User: The target is a bacterial transcriptional regulator of sugar metabolism, possibly just one domain of it, and the binder is a 94-residue minibinder.

Target sequence: MILSDLRDYLKAKKTVTLNELVIHFEMDGDALRGMLVKWIKKGKVRQLAVGSDCGTTCTKCDPTLTEFYEWKEEQVKDIKTNA

Starting binder: DNILLDRFVYDGGAIVTLFEADGGRSWILRIEDKKPSKEIIEAVDILINYHKNHPKVIKRAIVDKKKGIYEFVFSSKKHGMIWFDFVVEWAMPN

In silico complex, binder last:
């Protein structure tokens, strides 16, 4: 099923551009953006910031090349780290 | 005659159906829910927005909130199947 396939692909790849997803799933970026919101809302996927130079100085950049999505590893909230 | 391709029924009684129509030239995604959940409303809104931006993919959107019927007519089977899966998974209680 498409949402689970997106989740599993991102889990395997860790970080992808929207353009990579467009090519792999043979779906347009608008469809994929809408579907990825499911996993962003669930905290499984993070949308990474688009480079400000491209978004500011290159208004004609293809956003599918500058939009990154990152898989969030399961977090153990009790991980003892130096604060 | 419309050909049933797939159907999913949620525990709350919402029904999502995909039909092949018009002699294999159209694919209809139908959502039936008189009291739609937040998740169903979100999925419908995504489909409406997608239709506005991609009228060649979704040819027609029909919204009848009084009857709880939402229909999206696709120009290809591939898109009909993808968006059917989307709705079903989007509104899953998990």
């Amino acid at each position: 099923m498409i949402l689970s396939d997106l989740r599993d692909y991102l889990k395997a790849k860790k970080t992808v551009t929207l353009n990579e997803l467009v090519i792999h799933f043979e779906m347009d970026g608008d469809a994929l953006r809408g579907m990825l919101v499911k996993w962003i809302k669930k905290g499984k996927v993070r949308q990474l910031a688009v480079g400000s130079d491209c978004g500011t100085t290159c208004t004609k950049c293809d956003p599918t090349l500058t939009e990154f999505y990152e898989w969030k590893e399961e977090q153990v909230k009790d991980i003892k780290t130096n604060a | 005659d419309n050909i049933l391709l797939d159907r999913f029924v949620y525990d709350g009684g919402a029904i999502v159906t995909l039909f092949e129509a018009d002699g294999g030239r159209s694919w209809i995604l139908r959502i039936e829910d008189k009291k739609p959940s937040k998740e169903i409303i979100e999925a419908v809104d995504i489909l409406i927005n997608y239709h506005k931006n991609h009228p060649k993919v979704i040819k027609r959107a029909i919204v009848d909130k009084k009857k709880g019927i939402y229909e999206f007519v696709f120009s290809s089977k591939k898109h009909g199947m993808i968006w059917f899966d989307f709705v079903v998974e989007w509104a899953m209680p998990n």

Where is the site?

Reply: It covers the target's N-terminus, Met1 to Ser4, a loop from Glu26 to Asp28, and a helical stretch from Asp30 to Lys42. The binder meets it mainly with two helices, the first carrying Glu42 and Tyr50, the second Lys78 through Trp90. Every structure and every effect on binding here is a computed prediction, not a measurement.

User: Is it true that H54N would leave predicted binding unaffected?

Reply: No, binding is predicted to rise. In the loop after the binder's first helix, His54 hydrogen-bonds to target Asp30 and rests against it. The smaller Asn keeps only the bond, while binder Ile46 gains contact with target Gly34. The helix may settle closer, though the contacts leave the cause uncertain. This variant becomes the incumbent, the design that further changes build on and are compared with.

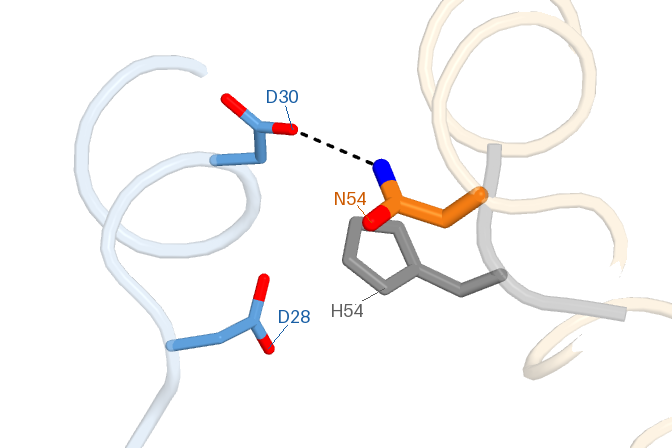
H54N beside target Asp28 and Asp30, with the old side chain in gray, the new one in orange and target residues in blue. Each close-up shows one of several predicted models, with close polar atoms joined by dashes; the text follows the consensus of the predictions, so the two can differ.

User: Is the I46T/K78M/F86L variant predicted to bind more strongly?

Reply: No, it appears to bind far more weakly, with no reliable pose. In the incumbent, Ile46 touches target Gly34, Lys78 hydrogen-bonds to the backbone of target Glu26, and Phe86 lies against target Leu3 and Met35. The changes shrink two nonpolar side chains and remove a hydrogen-bond donor, and any of them could be responsible.

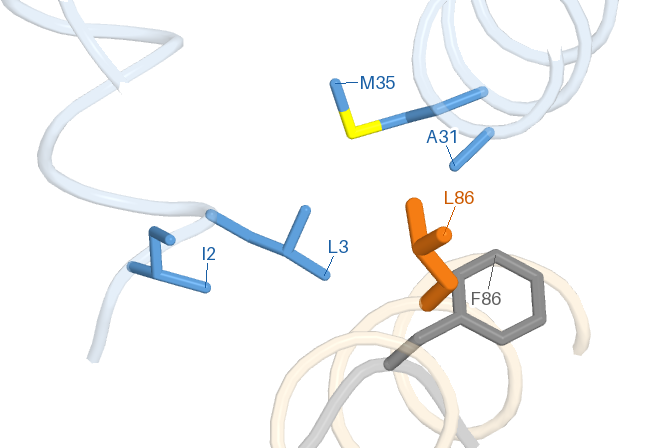
F86L with target Ile2, Leu3, Ala31 and Met35.

User: Does E42S/I46L/E89K weaken the modelled interaction?

Reply: Yes, it is predicted to weaken greatly, and the binder's placement becomes uncertain. Ser cannot reproduce Glu42's salt bridge with target Lys41, and Leu reshapes the side chain facing target Gly34. Lys reverses the charge of Glu89, which hydrogen-bonds to the target backbone from Ile2 to Ser4. Their effects cannot be separated.

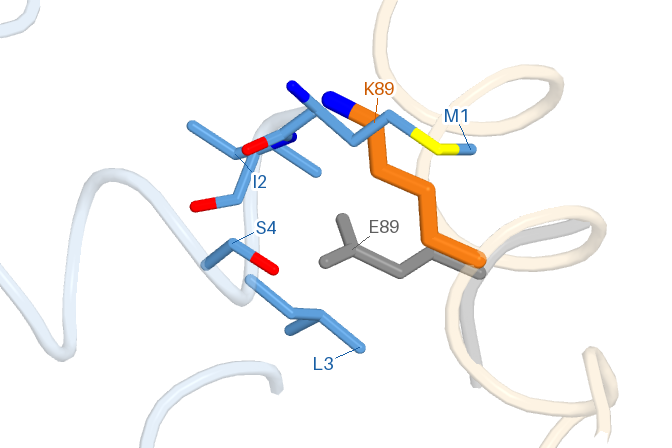
E89K, laid onto the incumbent's pose, with target Met1, Ile2, Leu3 and Ser4.

User: Would Y50L leave predicted binding as it is?

Reply: No, binding is expected to drop sharply, and no dependable pose emerges. Binder Tyr50 hydrogen-bonds to target Asp28 and lies across Asp28, Asp30 and Ala31. Leu has neither the hydroxyl nor the flat ring, so it probably suits this acidic patch poorly.

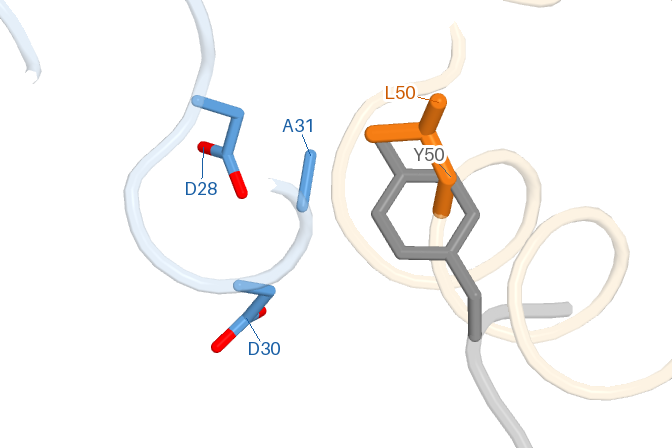
Y50L with target Asp28, Asp30 and Ala31.

User: Is E42Q/F86V/M92Q predicted to bind more tightly?

Reply: No, it appears much weaker, without a trustworthy pose. Gln42 lacks the charge that pairs with target Lys41, and Val86 offers less surface than Phe for covering target Leu3 and Met35. Met92, in a binder loop, only grazes target Met1, so the other changes are likelier causes, though none is isolated.

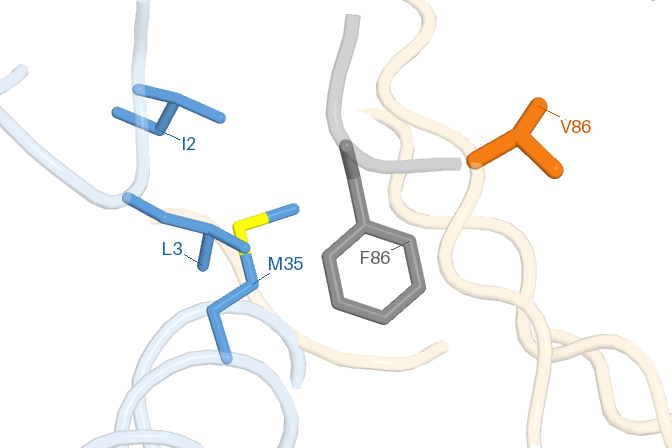
F86V, laid onto the incumbent's pose, with target Ile2, Leu3 and Met35.

User: Does E89G weaken the predicted interaction?

Reply: No, it is essentially unaffected in the prediction, and the incumbent stays. Binder Glu89 sits against target Met1, Leu3 and Ser4, hydrogen-bonding to Ser4 and the backbone of Ile2, Leu3 and Ser4. Gly gives up those bonds and merely brushes target Met1, Leu3 and Lys38. Binder Ile82 gains contact with target Met35, which may compensate, but the bonds are evidently dispensable here.

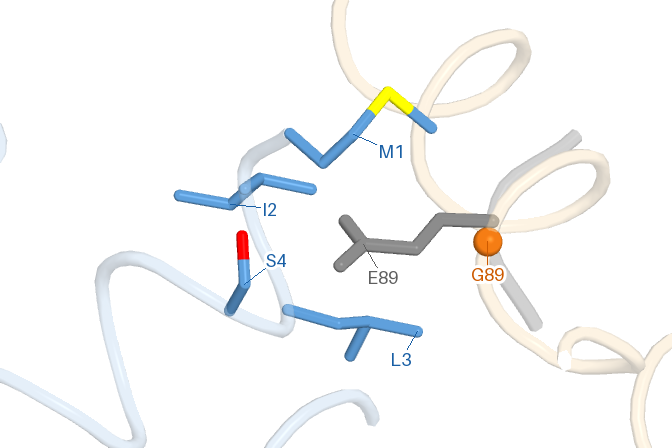
E89G with target Met1, Ile2, Leu3 and Ser4.

User: Is it true that E89R would leave predicted binding unaffected?

Reply: No, computed binding falls steeply, with no credible pose. Binder Glu89 faces the start of a target helix, where exposed backbone NH groups favor a negative charge. Arg brings bulk and a positive charge, which is plausibly worse than leaving the space empty.

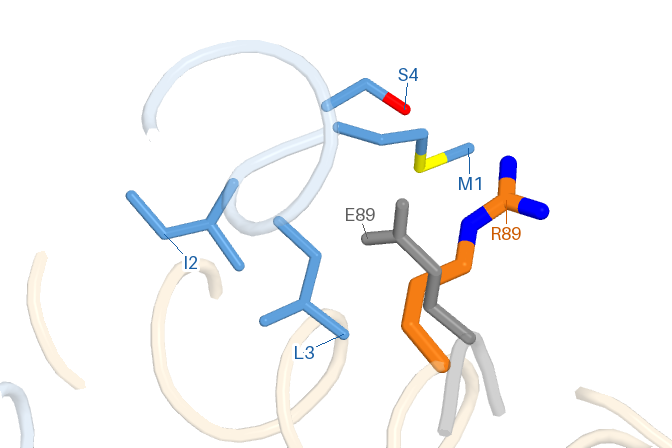
E89R with target Met1, Ile2, Leu3 and Ser4.

User: Is the E89V variant predicted to bind more strongly?

Reply: No, it appears to bind far more weakly, and its position is unresolved. Val cannot accept Glu89's hydrogen bonds from the target backbone. Neither can Gly, so the trouble may be a branched, nonpolar group crowding those polar atoms.

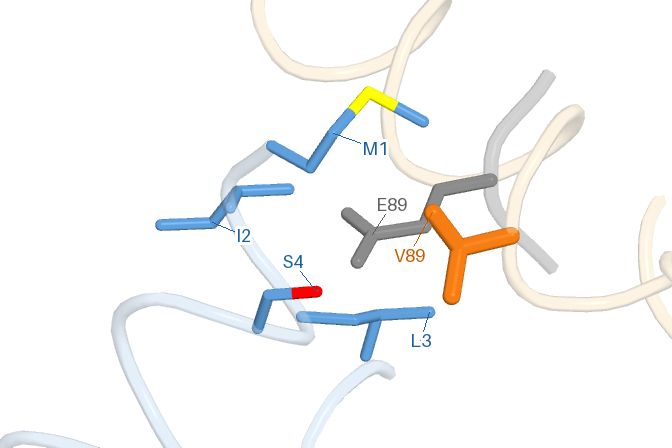
E89V with target Met1, Ile2, Leu3 and Ser4.

User: Does W83V weaken the modelled interaction?

Reply: Yes, the predicted loss is large, and no reliable pose remains. Trp83, on the binder's second helix, covers target Ala31 and Met35. Val is probably too short to fill that nonpolar space.

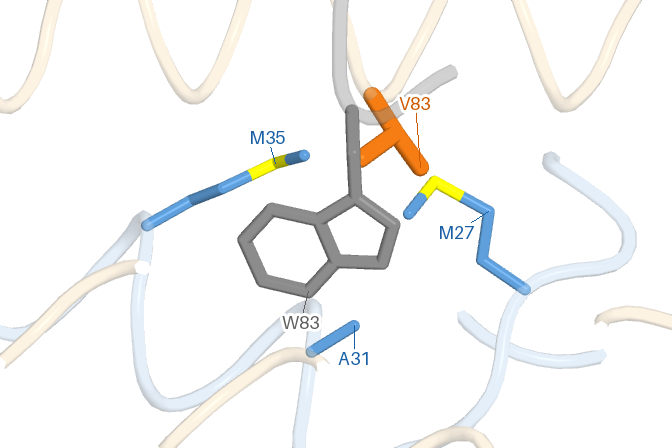
W83V with target Met27, Ala31 and Met35.

User: Would Y50W/D85H/F86Y leave predicted binding unchanged?

Reply: No, binding is expected to drop heavily, leaving the pose in doubt. Trp50 replaces the hydroxyl that bonds to target Asp28 with a bulkier ring system. His85 removes an acid that touches target Met1 and Ile2 and bonds to Ile2's backbone. Tyr86 adds a polar group near target Leu3 and Met35. Each is a possible cause.

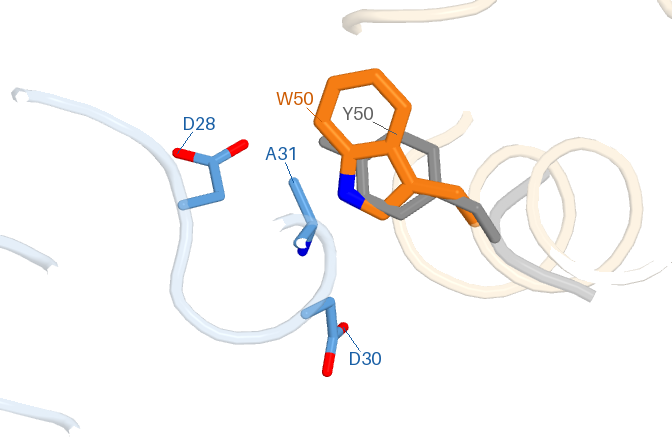
Y50W with target Asp28, Asp30 and Ala31.

User: Is Y50R predicted to bind more tightly?

Reply: No, it appears much weaker. Binder Arg50 forms a salt bridge with target Asp28 and still touches Ala31, but loses Tyr's packing against Asp28 and Asp30. Binder Ile46 also leaves target Gly34. Complementary charge apparently cannot replace the ring's fit.

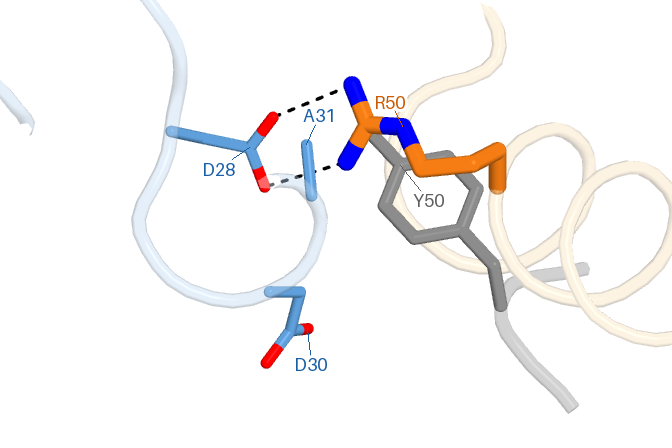
Y50R with target Asp28, Asp30 and Ala31.

User: Does E89M weaken the predicted interaction?

Reply: Yes, it is computed to weaken greatly, with no convincing pose. Met is unbranched and about as long as Glu, but lacks the carboxylate that engages target Ile2 to Ser4. Together with Gly, Arg and Val, this suggests that a side chain here has to satisfy the polar backbone it covers.

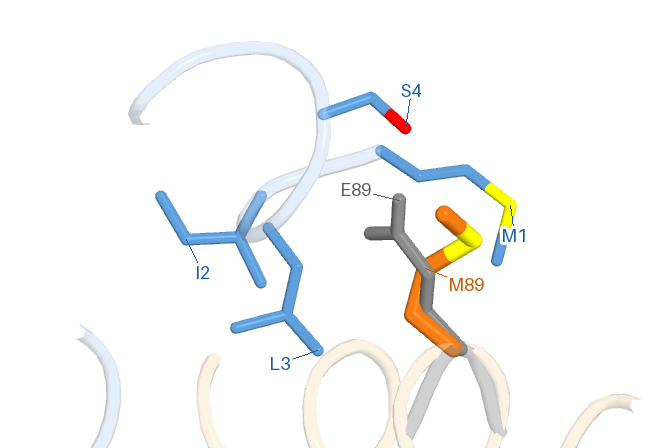
E89M, laid onto the incumbent's pose, with target Met1, Ile2, Leu3 and Ser4.

User: Is it true that I46M/I82E/M92E would leave predicted binding unaffected?

Reply: No, binding is predicted to fall sharply, and the placement is uncertain. Met46 lengthens the side chain facing target Gly34, and Glu92 adds charge at a marginal contact with target Met1. Glu82 puts an acid where Ile rests on target Met27, near Glu26. That looks unfavorable, but it is not tested alone.

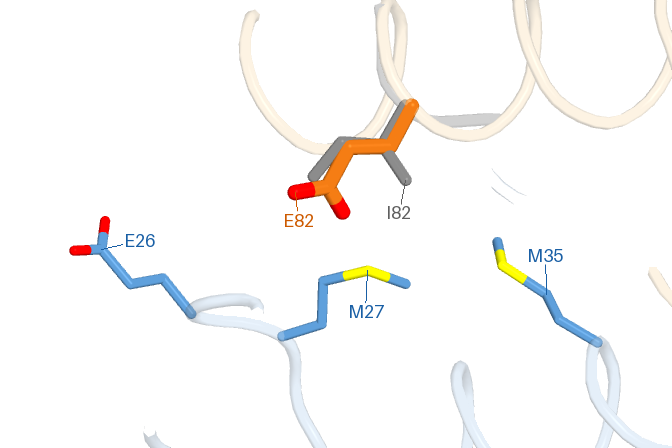
I82E, laid onto the incumbent's pose, with target Glu26, Met27 and Met35.

User: Is the Y50I variant predicted to bind more strongly?

Reply: No, it appears far weaker and has no dependable pose. Like Leu, Ile cannot hydrogen-bond to target Asp28 or lay a ring over Asp30 and Ala31. Nonpolar bulk alone seems insufficient.

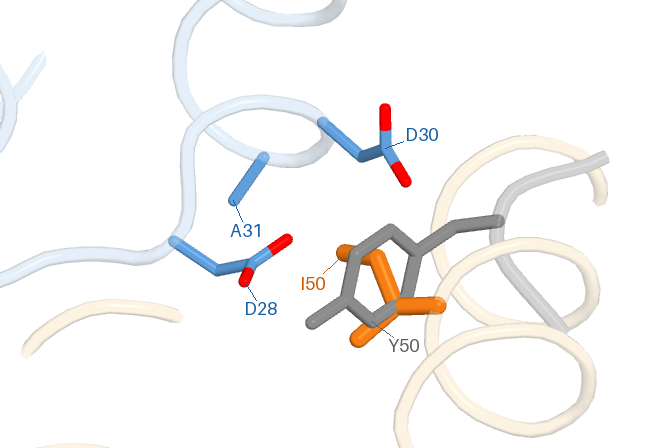
Y50I with target Asp28, Asp30 and Ala31.

User: Does W90Y weaken the modelled interaction?

Reply: No, the interaction is predicted to tighten. Binder Trp90 contacts target Leu3, Val37 and Lys38, with a backbone hydrogen bond to Lys38. Tyr keeps all but the Val37 contact. Meanwhile, binder Ile46 reaches target Val37, Ile82 reaches target Met35, and Glu42 packs against target Lys41. The smaller ring may let both helices seat more closely. This variant is the new incumbent.

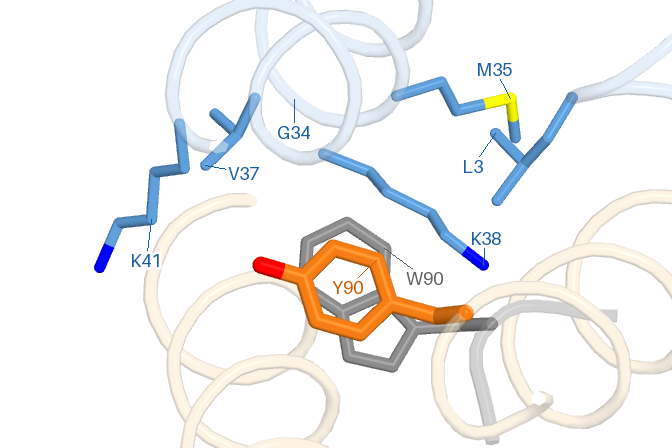
W90Y with target Leu3, Gly34, Met35, Val37, Lys38 and Lys41.

User: Would E42A/Y50D/Y90H leave predicted binding as it is?

Reply: No, a large drop is expected, with no trustworthy pose. Ala42 cannot pair with target Lys41, and His90 offers a smaller, more polar ring to target Leu3 and Lys38. Asp50 faces the like charges of target Asp28 and Asp30. It is a natural suspect given the other changes at that position, though all three may contribute.

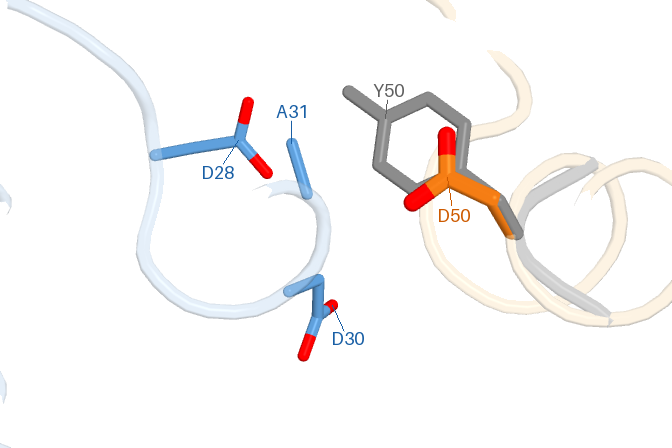
Y50D, laid onto the incumbent's pose, with target Asp28, Asp30 and Ala31.

User: Is N53Q/D85A/E89V predicted to bind more tightly?

Reply: No, it appears much weaker, and the binder adopts a different pose. Position 53, on its first helix, loses a faint contact with target Asp30. Both acids that bond to the target's N-terminal backbone are gone: Ala85 now skims target Leu6 and Trp39, while Val89 lies against target Trp39 and Lys44. E89V alone is damaging in the previous incumbent, so it could account for much of this.

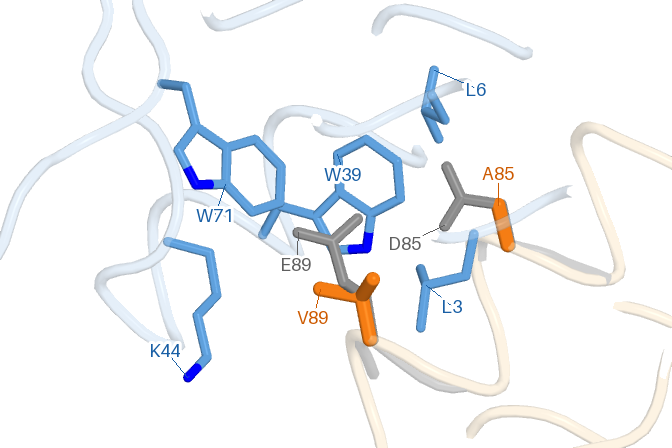
E89V and D85A with target Leu3, Leu6, Trp39, Lys44 and Trp71, the incumbent laid onto the variant's pose.

User: Does D85E weaken the predicted interaction?

Reply: No, predicted binding is about the same, so the incumbent stays. The longer acid keeps the contact with target Met1 and the hydrogen bond to Ile2's backbone, but no longer packs against Ile2. Binder Val88 gains contact with target Met1, while Glu89 loses its backbone bond to target Lys38. These shifts seem to cancel.

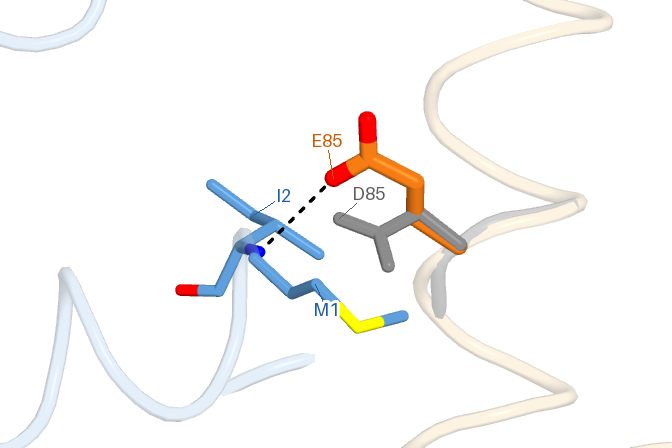
D85E with target Met1 and Ile2.

User: Is it true that G12D/N54H/D85E would leave predicted binding unaffected?

Reply: No, binding is predicted to rise, and this becomes the incumbent. Binder Asp12, in a loop, has no lasting target contact. His54 keeps the bond to target Asp30 and packs against it again, while Glu85 retains Asp's contacts with target Met1 and Ile2. Binder Val88 gains target Met1, and Tyr90 gains target Val37 but loses its backbone bond to Lys38. D85E alone is neutral, and Asn is favored over His in the starting design, so the gain may depend on context. No single change can be credited.

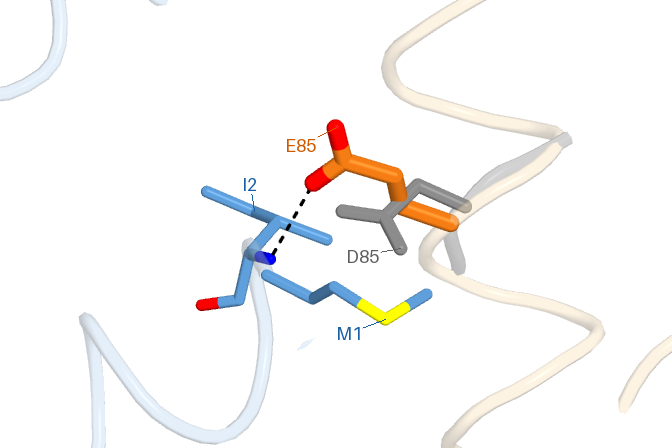
D85E with target Met1 and Ile2.

User: Which design comes out best overall?

Reply: That last variant, which differs from the start by G12D/D85E/W90Y. It is predicted to bind far more strongly than the start, with a confidently modelled interface.

Its sequence is: DNILLDRFVYDDGAIVTLFEADGGRSWILRIEDKKPSKEIIEAVDILINYHKNHPKVIKRAIVDKKKGIYEFVFSSKKHGMIWFEFVVEYAMPN

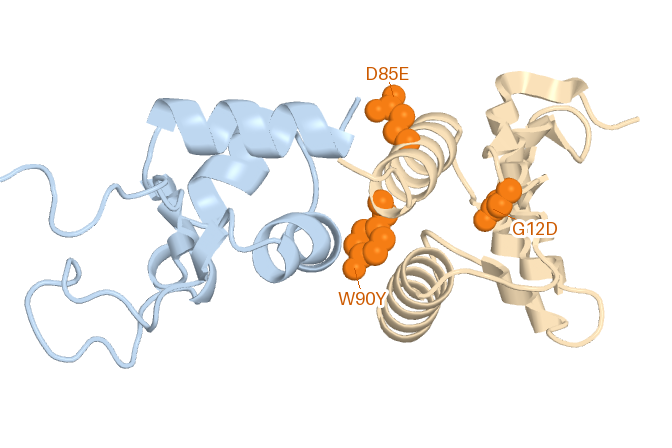
The whole final complex, with the target in pale blue, the binder in pale orange and side chains that differ from the start as orange spheres.

User: What does this target want from a binder?

Reply: The predictions favor nonpolar packing bordered by well-matched polar groups. On the binder's first helix, they favor Tyr50 over target Asp28, Asp30 and Ala31, where Leu, Ile and Arg all fare badly. On the second, they favor the large Trp83 rather than Val against target Ala31 and Met35, and Tyr90 rather than Trp beside target Leu3 and Lys38.

At the target's N-terminus, Asp or Glu suits binder position 85, and Glu suits 89. Gly is tolerated at 89, but Arg, Val and Met are best avoided. Binder position 54 can bond to target Asp30 through either His or Asn.

The best design also keeps Glu42 paired with target Lys41, Lys78 bonded to target Glu26's backbone, and nonpolar Ile46, Ile82 and Phe86 across target Leu3, Met27, Gly34, Met35 and Val37. These binder positions change only in combinations, so keeping them is prudent, but their individual importance is less certain.